The target is a YhcH/YjgK/YiaL family protein from Limosilactobacillus.

Target sequence: MIITSKDQVDRYKNLSKNLDQALDYIQQTKLEDFVDGESKEVCAGVKYSVFDYQAANGQPGAMFEQHQEWVDIHLIVKGTEQMAVTSKDLVTTTQPYDPDKDCALFVGQPKVVVTLHPGDMLIAFPEDIHQPGIELNDDVIRKAMIKVKVDF

Starting binder: MKKTTFTLELESGLTLEVTIEEYEDFILAIIRVRDGDKVKTVVFYWHASYYPDIYVEGNYLYVVYYIKKTGFKFPPRKFRFDKKKRKFVIVR

In silico complex, binder last:
Amino acid sequence: MIITSKDQVDRYKNLSKNLDQALDYIQQTKLEDFVDGESKEVCAGVKYSVFDYQAANGQPGAMFEQHQEWVDIHLIVKGTEQMAVTSKDLVTTTQPYDPDKDCALFVGQPKVVVTLHPGDMLIAFPEDIHQPGIELNDDVIRKAMIKVKVDF
Amino acid sequence: MKKTTFTLELESGLTLEVTIEEYEDFILAIIRVRDGDKVKTVVFYWHASYYPDIYVEGNYLYVVYYIKKTGFKFPPRKFRFDKKKRKFVIVR
Repeated sequence: MIITSKDQVDRYKNLSKNLDQALDYIQQTKLEDFVDGESKEVCAGVKYSVFDYQAANGQPGAMFEQHQEWVDIHLIVKGTEQMAVTSKDLVTTTQPYDPDKDCALFVGQPKVVVTLHPGDMLIAFPEDIHQPGIELNDDVIRKAMIKVKVDF
Repeated sequence: MKKTTFTLELESGLTLEVTIEEYEDFILAIIRVRDGDKVKTVVFYWHASYYPDIYVEGNYLYVVYYIKKTGFKFPPRKFRFDKKKRKFVIVR
């Protein structure tokens, strides 16, 4: 996984074409221009949705997910979101990989817990078992959830 | 997108219009809290593999999310609406 900020994305370019396109778009778009209710296909292999929400995904370890076909970029626009990342050996499967949802589900021990502030982002690659929306506080979080098709 | 709407009423008289919106990658529970002429929207978010079962008892909102494919249910999350903050606060 990569934990970084919108203004530092240049350091992580040249990993893949689709990721570079996503990072370029994030860099070129003002943070406040990610507006609640927006859904957009930036280009082939890069799409996002923006929504305001209150975190309700329990404590660290309660709600892990993993993807195979898409990289997740969780960009925080407003509020504060806590996320966890872990490894397969620390969790129990609650749903085997479902190709229709591109998702496997788990519960178990967090390995990393991170607090993301406006402009911060977490990039979850296919190997990254992650939990968004941990109940840190009752803030309204604006998140741009960006999906990047795996091309590496 | 699949959309389901229903109404709940707290003992206090607050009316909750709940809309569940299912997208390809995520699911939202959009709760419009009506107090007379005042409306406040509160949103909960989950991965599209889950579904929220939302109900009230007294002045508490309960959210029980489950895994759609397996039916595995998580312990209820219990909330109360804080009128000053105009948001749901978790009750532990």

All structures and effects on binding described here are computed, not measured.

## Mutant 1: strand 4

Binder V43 touches target Y53 and shares a backbone hydrogen bond with Q54, while binder H47 meets target E65 and C103. What do V43->F and H47->S do?

Prediction: The modelled interaction gets weaker. F43 only grazes target Q54, S47 has no lasting partner, and binder F26 and Y45 leave target F51. The backbone bond passes to binder F44, suggesting the strand slips.

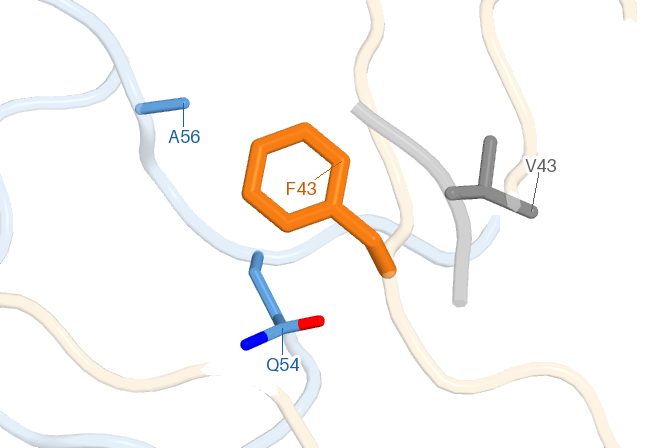
V43->F near target Q54 and A56, with the old side chain overlaid in gray, the new in orange and the target in blue. Each close-up shows one of several predicted models, with close polar atoms joined by dashes; some don't hold up in repeat predictions, and the text doesn't count them.

## Mutant 2: charged side chains

Binder D25 forms a salt bridge with target K47, and binder F44 rests against target Q54 and A56. How does the starting design take D25->E and F44->R?

Prediction: Predicted affinity is lower. E25 keeps the bridge and R44 forms another with target D36, but the binder shifts, taking its F26 and L28 off target F51. That lost hydrophobic contact may outweigh the new charge pairing.

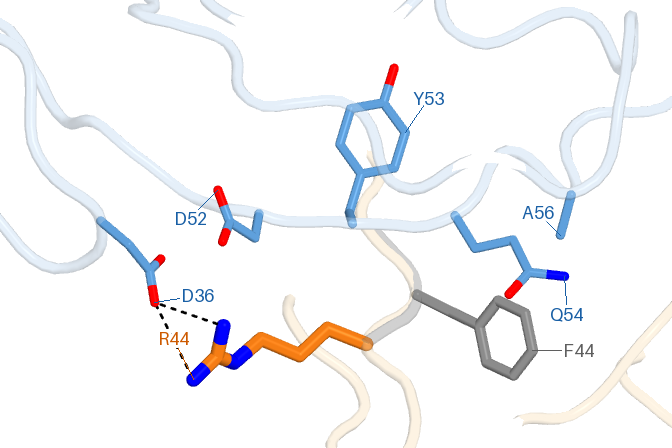
F44->R among target D36, D52, Y53 and Q54.

## Mutant 3: leucine to phenylalanine

Binder L28, on strand 3, lies against target F51. What happens with L28->F?

Prediction: This mutant is expected to be a stronger binder and becomes the parent for further mutations. F28 still meets target F51, and binder Y45 gains a hydrogen bond to target K143. A ring probably fits this aromatic surface better than leucine.

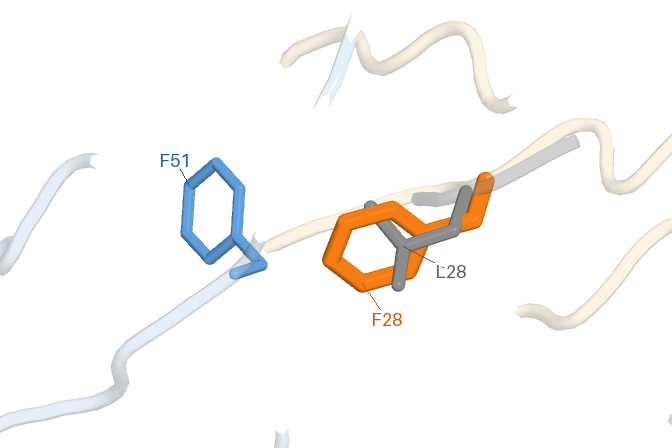
L28->F beside target F51.

## Mutant 4: a loop hydroxyl

Binder F74 contacts target V107 from a loop. Does F74->Y matter?

Prediction: Predicted affinity is about the same, so the parent stays. Y74 adds contact with target M63 and a hydrogen bond to the target's A62 backbone, which may only repay the cost of taking the hydroxyl out of water.

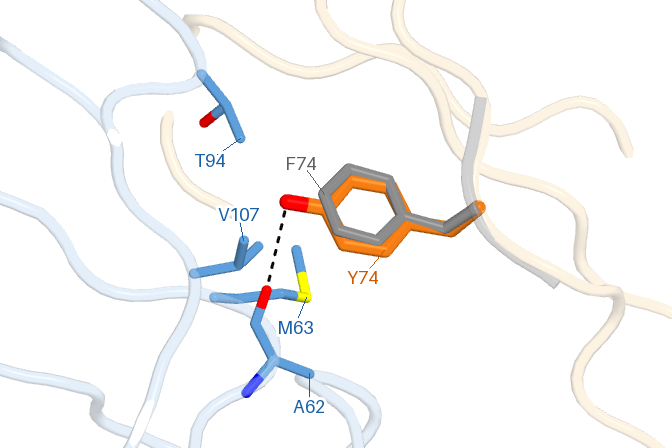
F74->Y with target A62, M63, T94 and V107.

## Mutant 5: strands 4, 6 and 8

Binder V43 touches target Y53 and, like binder F88, bonds through its backbone to target Q54. Binder Y65 and K87 touch target M63 and D138, respectively. What follows from V43->W, Y65->A, K87->A and F88->Q?

Prediction: The modelled interaction gets far weaker. The binder cannot be placed reliably, so its new contacts are unknown. Crowding by tryptophan and packing lost to alanine are both plausible causes.

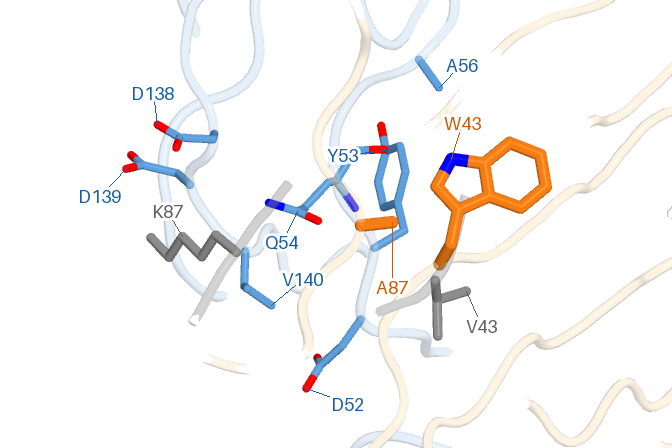
V43->W and K87->A with target Y53, Q54, D138 and D139.

## Mutant 6: threonines and company

Binder V42 grazes target Q54, binder V43 meets target Y53 and Q54, and binder F74 touches target V107. Binder K83 has no regular partner. What about V42->T, V43->T, F74->Y and K83->R?

Prediction: The combination is expected to enhance affinity, and all four mutations enter the parent. T42 settles against target Q54, T43 keeps the backbone bond but leaves target Y53, Y74 adds target M63, and R83 stays free. Since F74->Y alone changed little, the gain probably needs something among the others, perhaps threonine's mix of polarity and strand preference.

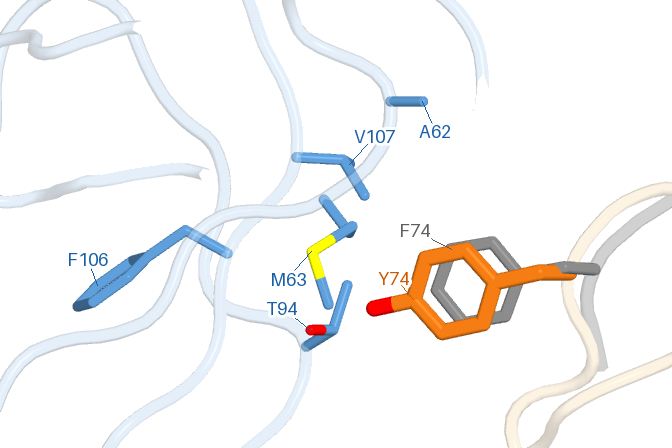
F74->Y amid target M63, T94, F106 and V107.

## Mutant 7: strands 4 and 8

Binder W46 and the F88 backbone hydrogen-bond to target N57 and Q54, respectively, while binder V89 and I90 lie against target D138 and E135. How do W46->H, F88->L, V89->K and I90->Y fare?

Prediction: Predicted affinity is far lower, and no trustworthy arrangement of the complex emerges. Changing three consecutive residues may disturb strand 8, but no single mutation can be blamed.

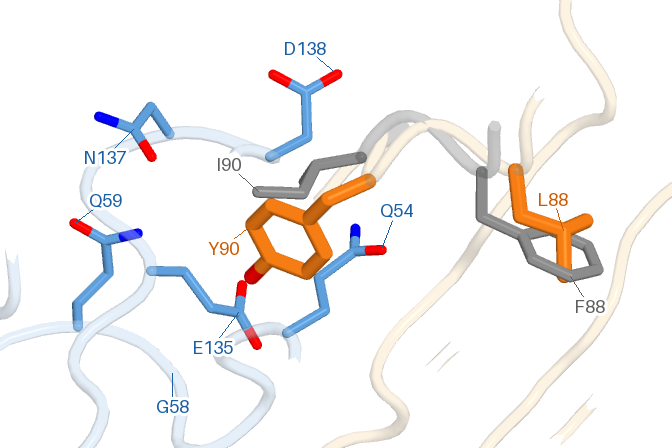
I90->Y and F88->L, overlaid on the parent's pose, near target Q54, E135 and D138.

## Mutant 8: two tyrosines

Binder D25 pairs with target K47, and binder T43 bonds backbone to backbone with target Q54. What comes of D25->Y and T43->Y?

Prediction: The mutant is expected to be a weaker binder. Y25 hydrogen-bonds to target W70 and touches K101 and K147, while Y43 reaches target Y53. These additions may not make up for the lost salt bridge.

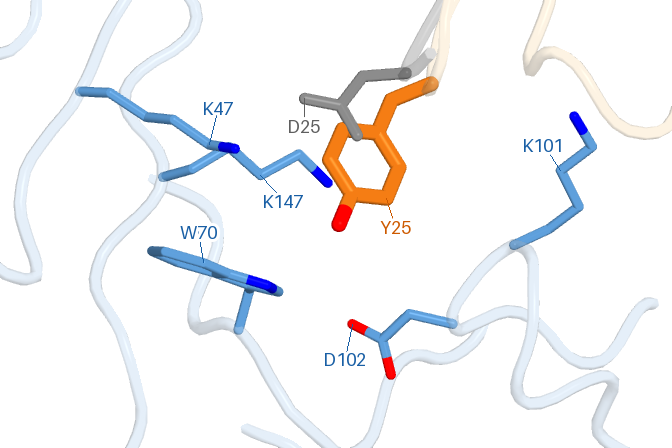
D25->Y among target K47, W70, K101 and K147.

## Mutant 9: polar replacements

Binder F28 touches target F51, binder F44 meets target Q54 and A56, and binder H47 meets target E65, K101 and C103. Binder K87 pairs with target D139. What do F28->R, F44->N, H47->S and K87->R bring?

Prediction: They are expected to reduce affinity sharply. N44 and R87 find new hydrogen bonds, but R28 and S47 hold nothing steadily, binder F26 leaves target F51 and M145, and the bridge to target K47 breaks. Losing so much ring packing is a likely cause.

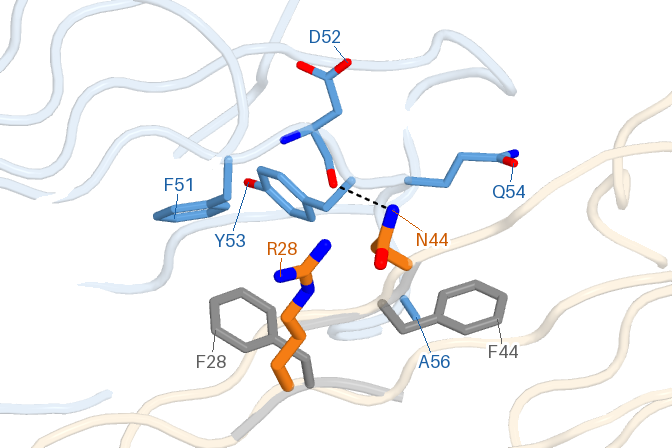
F44->N and F28->R with target F51, D52, Y53 and Q54.

## Mutant 10: strand 7

Binder F81 makes no sustained contact with the target. Does F81->Y change anything?

Prediction: The modelled interaction is essentially unchanged, and the parent stays. Y81 also lacks a target partner, which probably explains why.

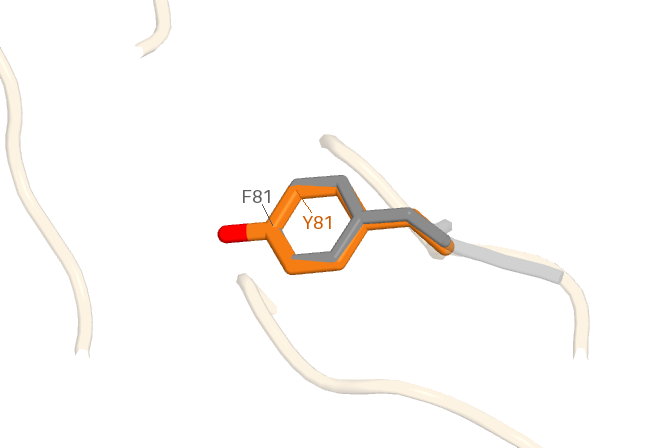
F81->Y, with no target residue near enough to draw.

## Mutant 11: replacing two rings

Binder F44 sits against target Q54 and A56, and binder Y65 against target M63. What is the effect of F44->L and Y65->Q?

Prediction: Predicted affinity holds about level, and neither mutation is kept. L44 and Q65 retain the same partners, suggesting that neither position strictly needs a ring.

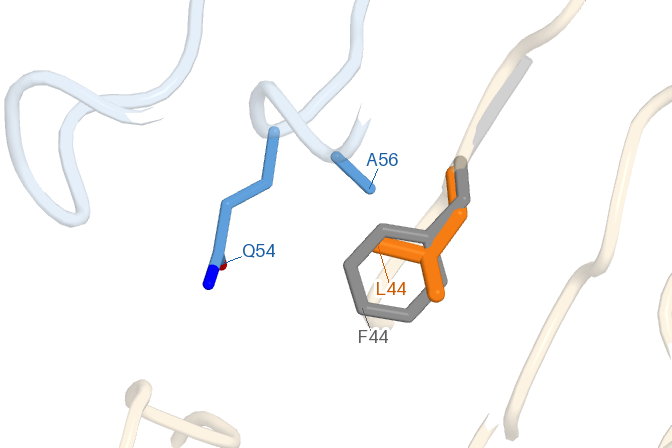
F44->L beside target Q54 and A56.

## Mutant 12: strand 1 and a loop

Neither binder T5 nor K84 consistently touches the target. What happens with T5->S and K84->E?

Prediction: Predicted affinity is higher, and this mutant becomes the parent. Neither new residue engages the target, so the contacts do not explain the gain.

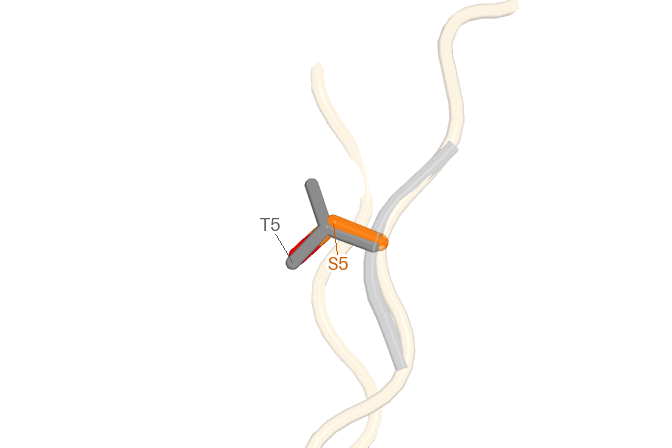
T5->S, with no target residue within drawing range.

## Mutant 13: aliphatic side chains

Binder F26 leans on target F51 and M145, while binder T43 bonds to the backbone of target Q54. How do F26->L and T43->V play out?

Prediction: This is expected to be a much weaker binder, with no dependable placement on the target. Earlier parents accommodated V43, so suspicion falls on losing the F26 ring, though that mutation is not tested alone.

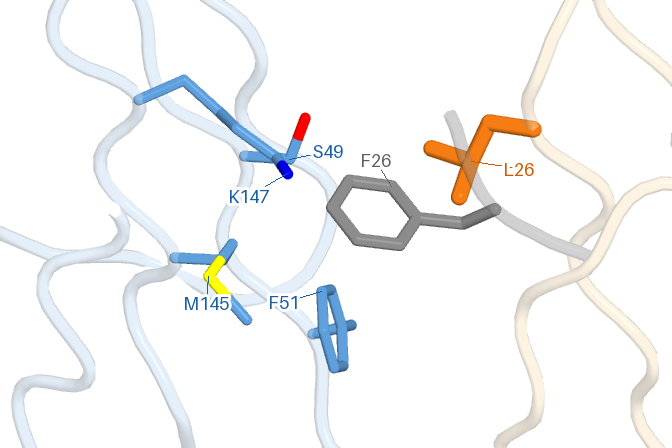
F26->L, overlaid on the parent's pose, near target S49, F51 and M145.

## Mutant 14: two basic residues

Binder K69 and R77 form salt bridges with target D98 and E135, respectively. Where do K69->E and R77->M lead?

Prediction: The modelled interaction gets much weaker. E69 puts a negative charge beside target D98, and M77 touches target A56 and E135 with no charge to offer. The broken bridges and added repulsion probably share the blame.

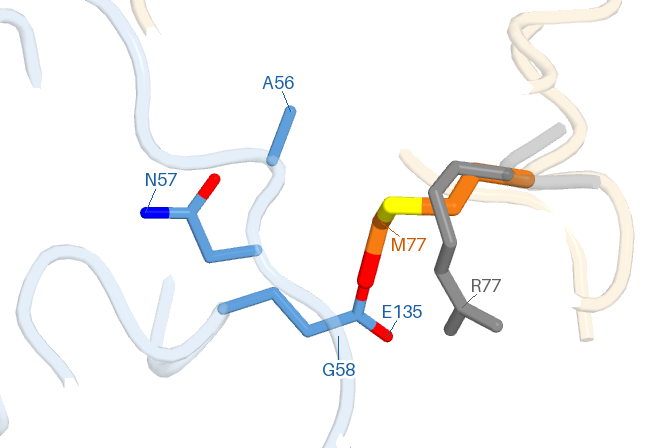
R77->M with target A56, G58 and E135.

## Mutant 15: larger side chains

Binder F26 contacts target F51 and M145, while binder S49 only brushes target Q95, K101, C103 and L105. What results from F26->Y and S49->L?

Prediction: The pair is expected to reduce affinity. Y26 keeps its partners and L49 nestles against target D98, K101, C103 and L105, but binder H47 and K69 lose packing with target K101 and D98. Leucine may crowd its neighbours, or the hydroxyl may suit the hydrophobic patch poorly.

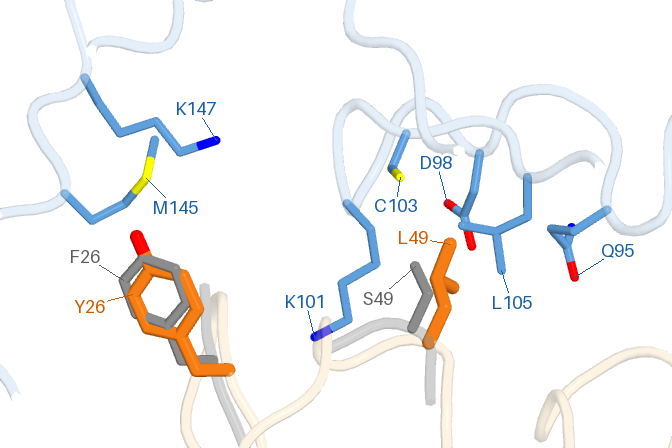
S49->L and F26->Y with target D98, K101, L105 and M145.

## What this target wants

The best design is mutant 12, which carries T5->S, L28->F, V42->T, V43->T, F74->Y, K83->R and K84->E. Its predicted affinity is far higher than the starting binder's, and its interface is modelled with confidence.

Final binder: MKKTSFTLELESGLTLEVTIEEYEDFIFAIIRVRDGDKVKTTTFYWHASYYPDIYVEGNYLYVVYYIKKTGFKYPPRKFRFDREKRKFVIVR

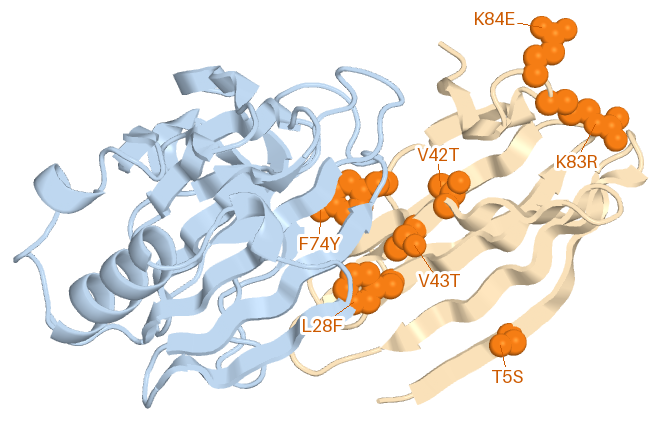
The final complex, with the target pale blue, the binder pale orange and mutated side chains as orange spheres.

The predictions favor aromatic rings around target F51, supplied by binder F26, F28 and Y45. The evidence is cleanest for F28, the only gain traced to a single mutation. Alongside, binder strand 4 pairs with the backbone of target Q54, with compact threonines at 42 and 43 and a hydrophobic phenylalanine or leucine at 44. Binder H47 meets target C103, while binder Y50, I67 and Y74 cover the patch around target M63, L105 and V107, although Y50 and I67 are never varied.

The predictions also favor complementary charges: an acid at binder position 25 for target K47, and bases at 69 and 77 for target D98 and E135. They argue against bulky rings at binder position 43, serine at 47, and trading salt bridges or aromatic packing for extra contacts elsewhere, though each of these warnings comes from mutations made in combination.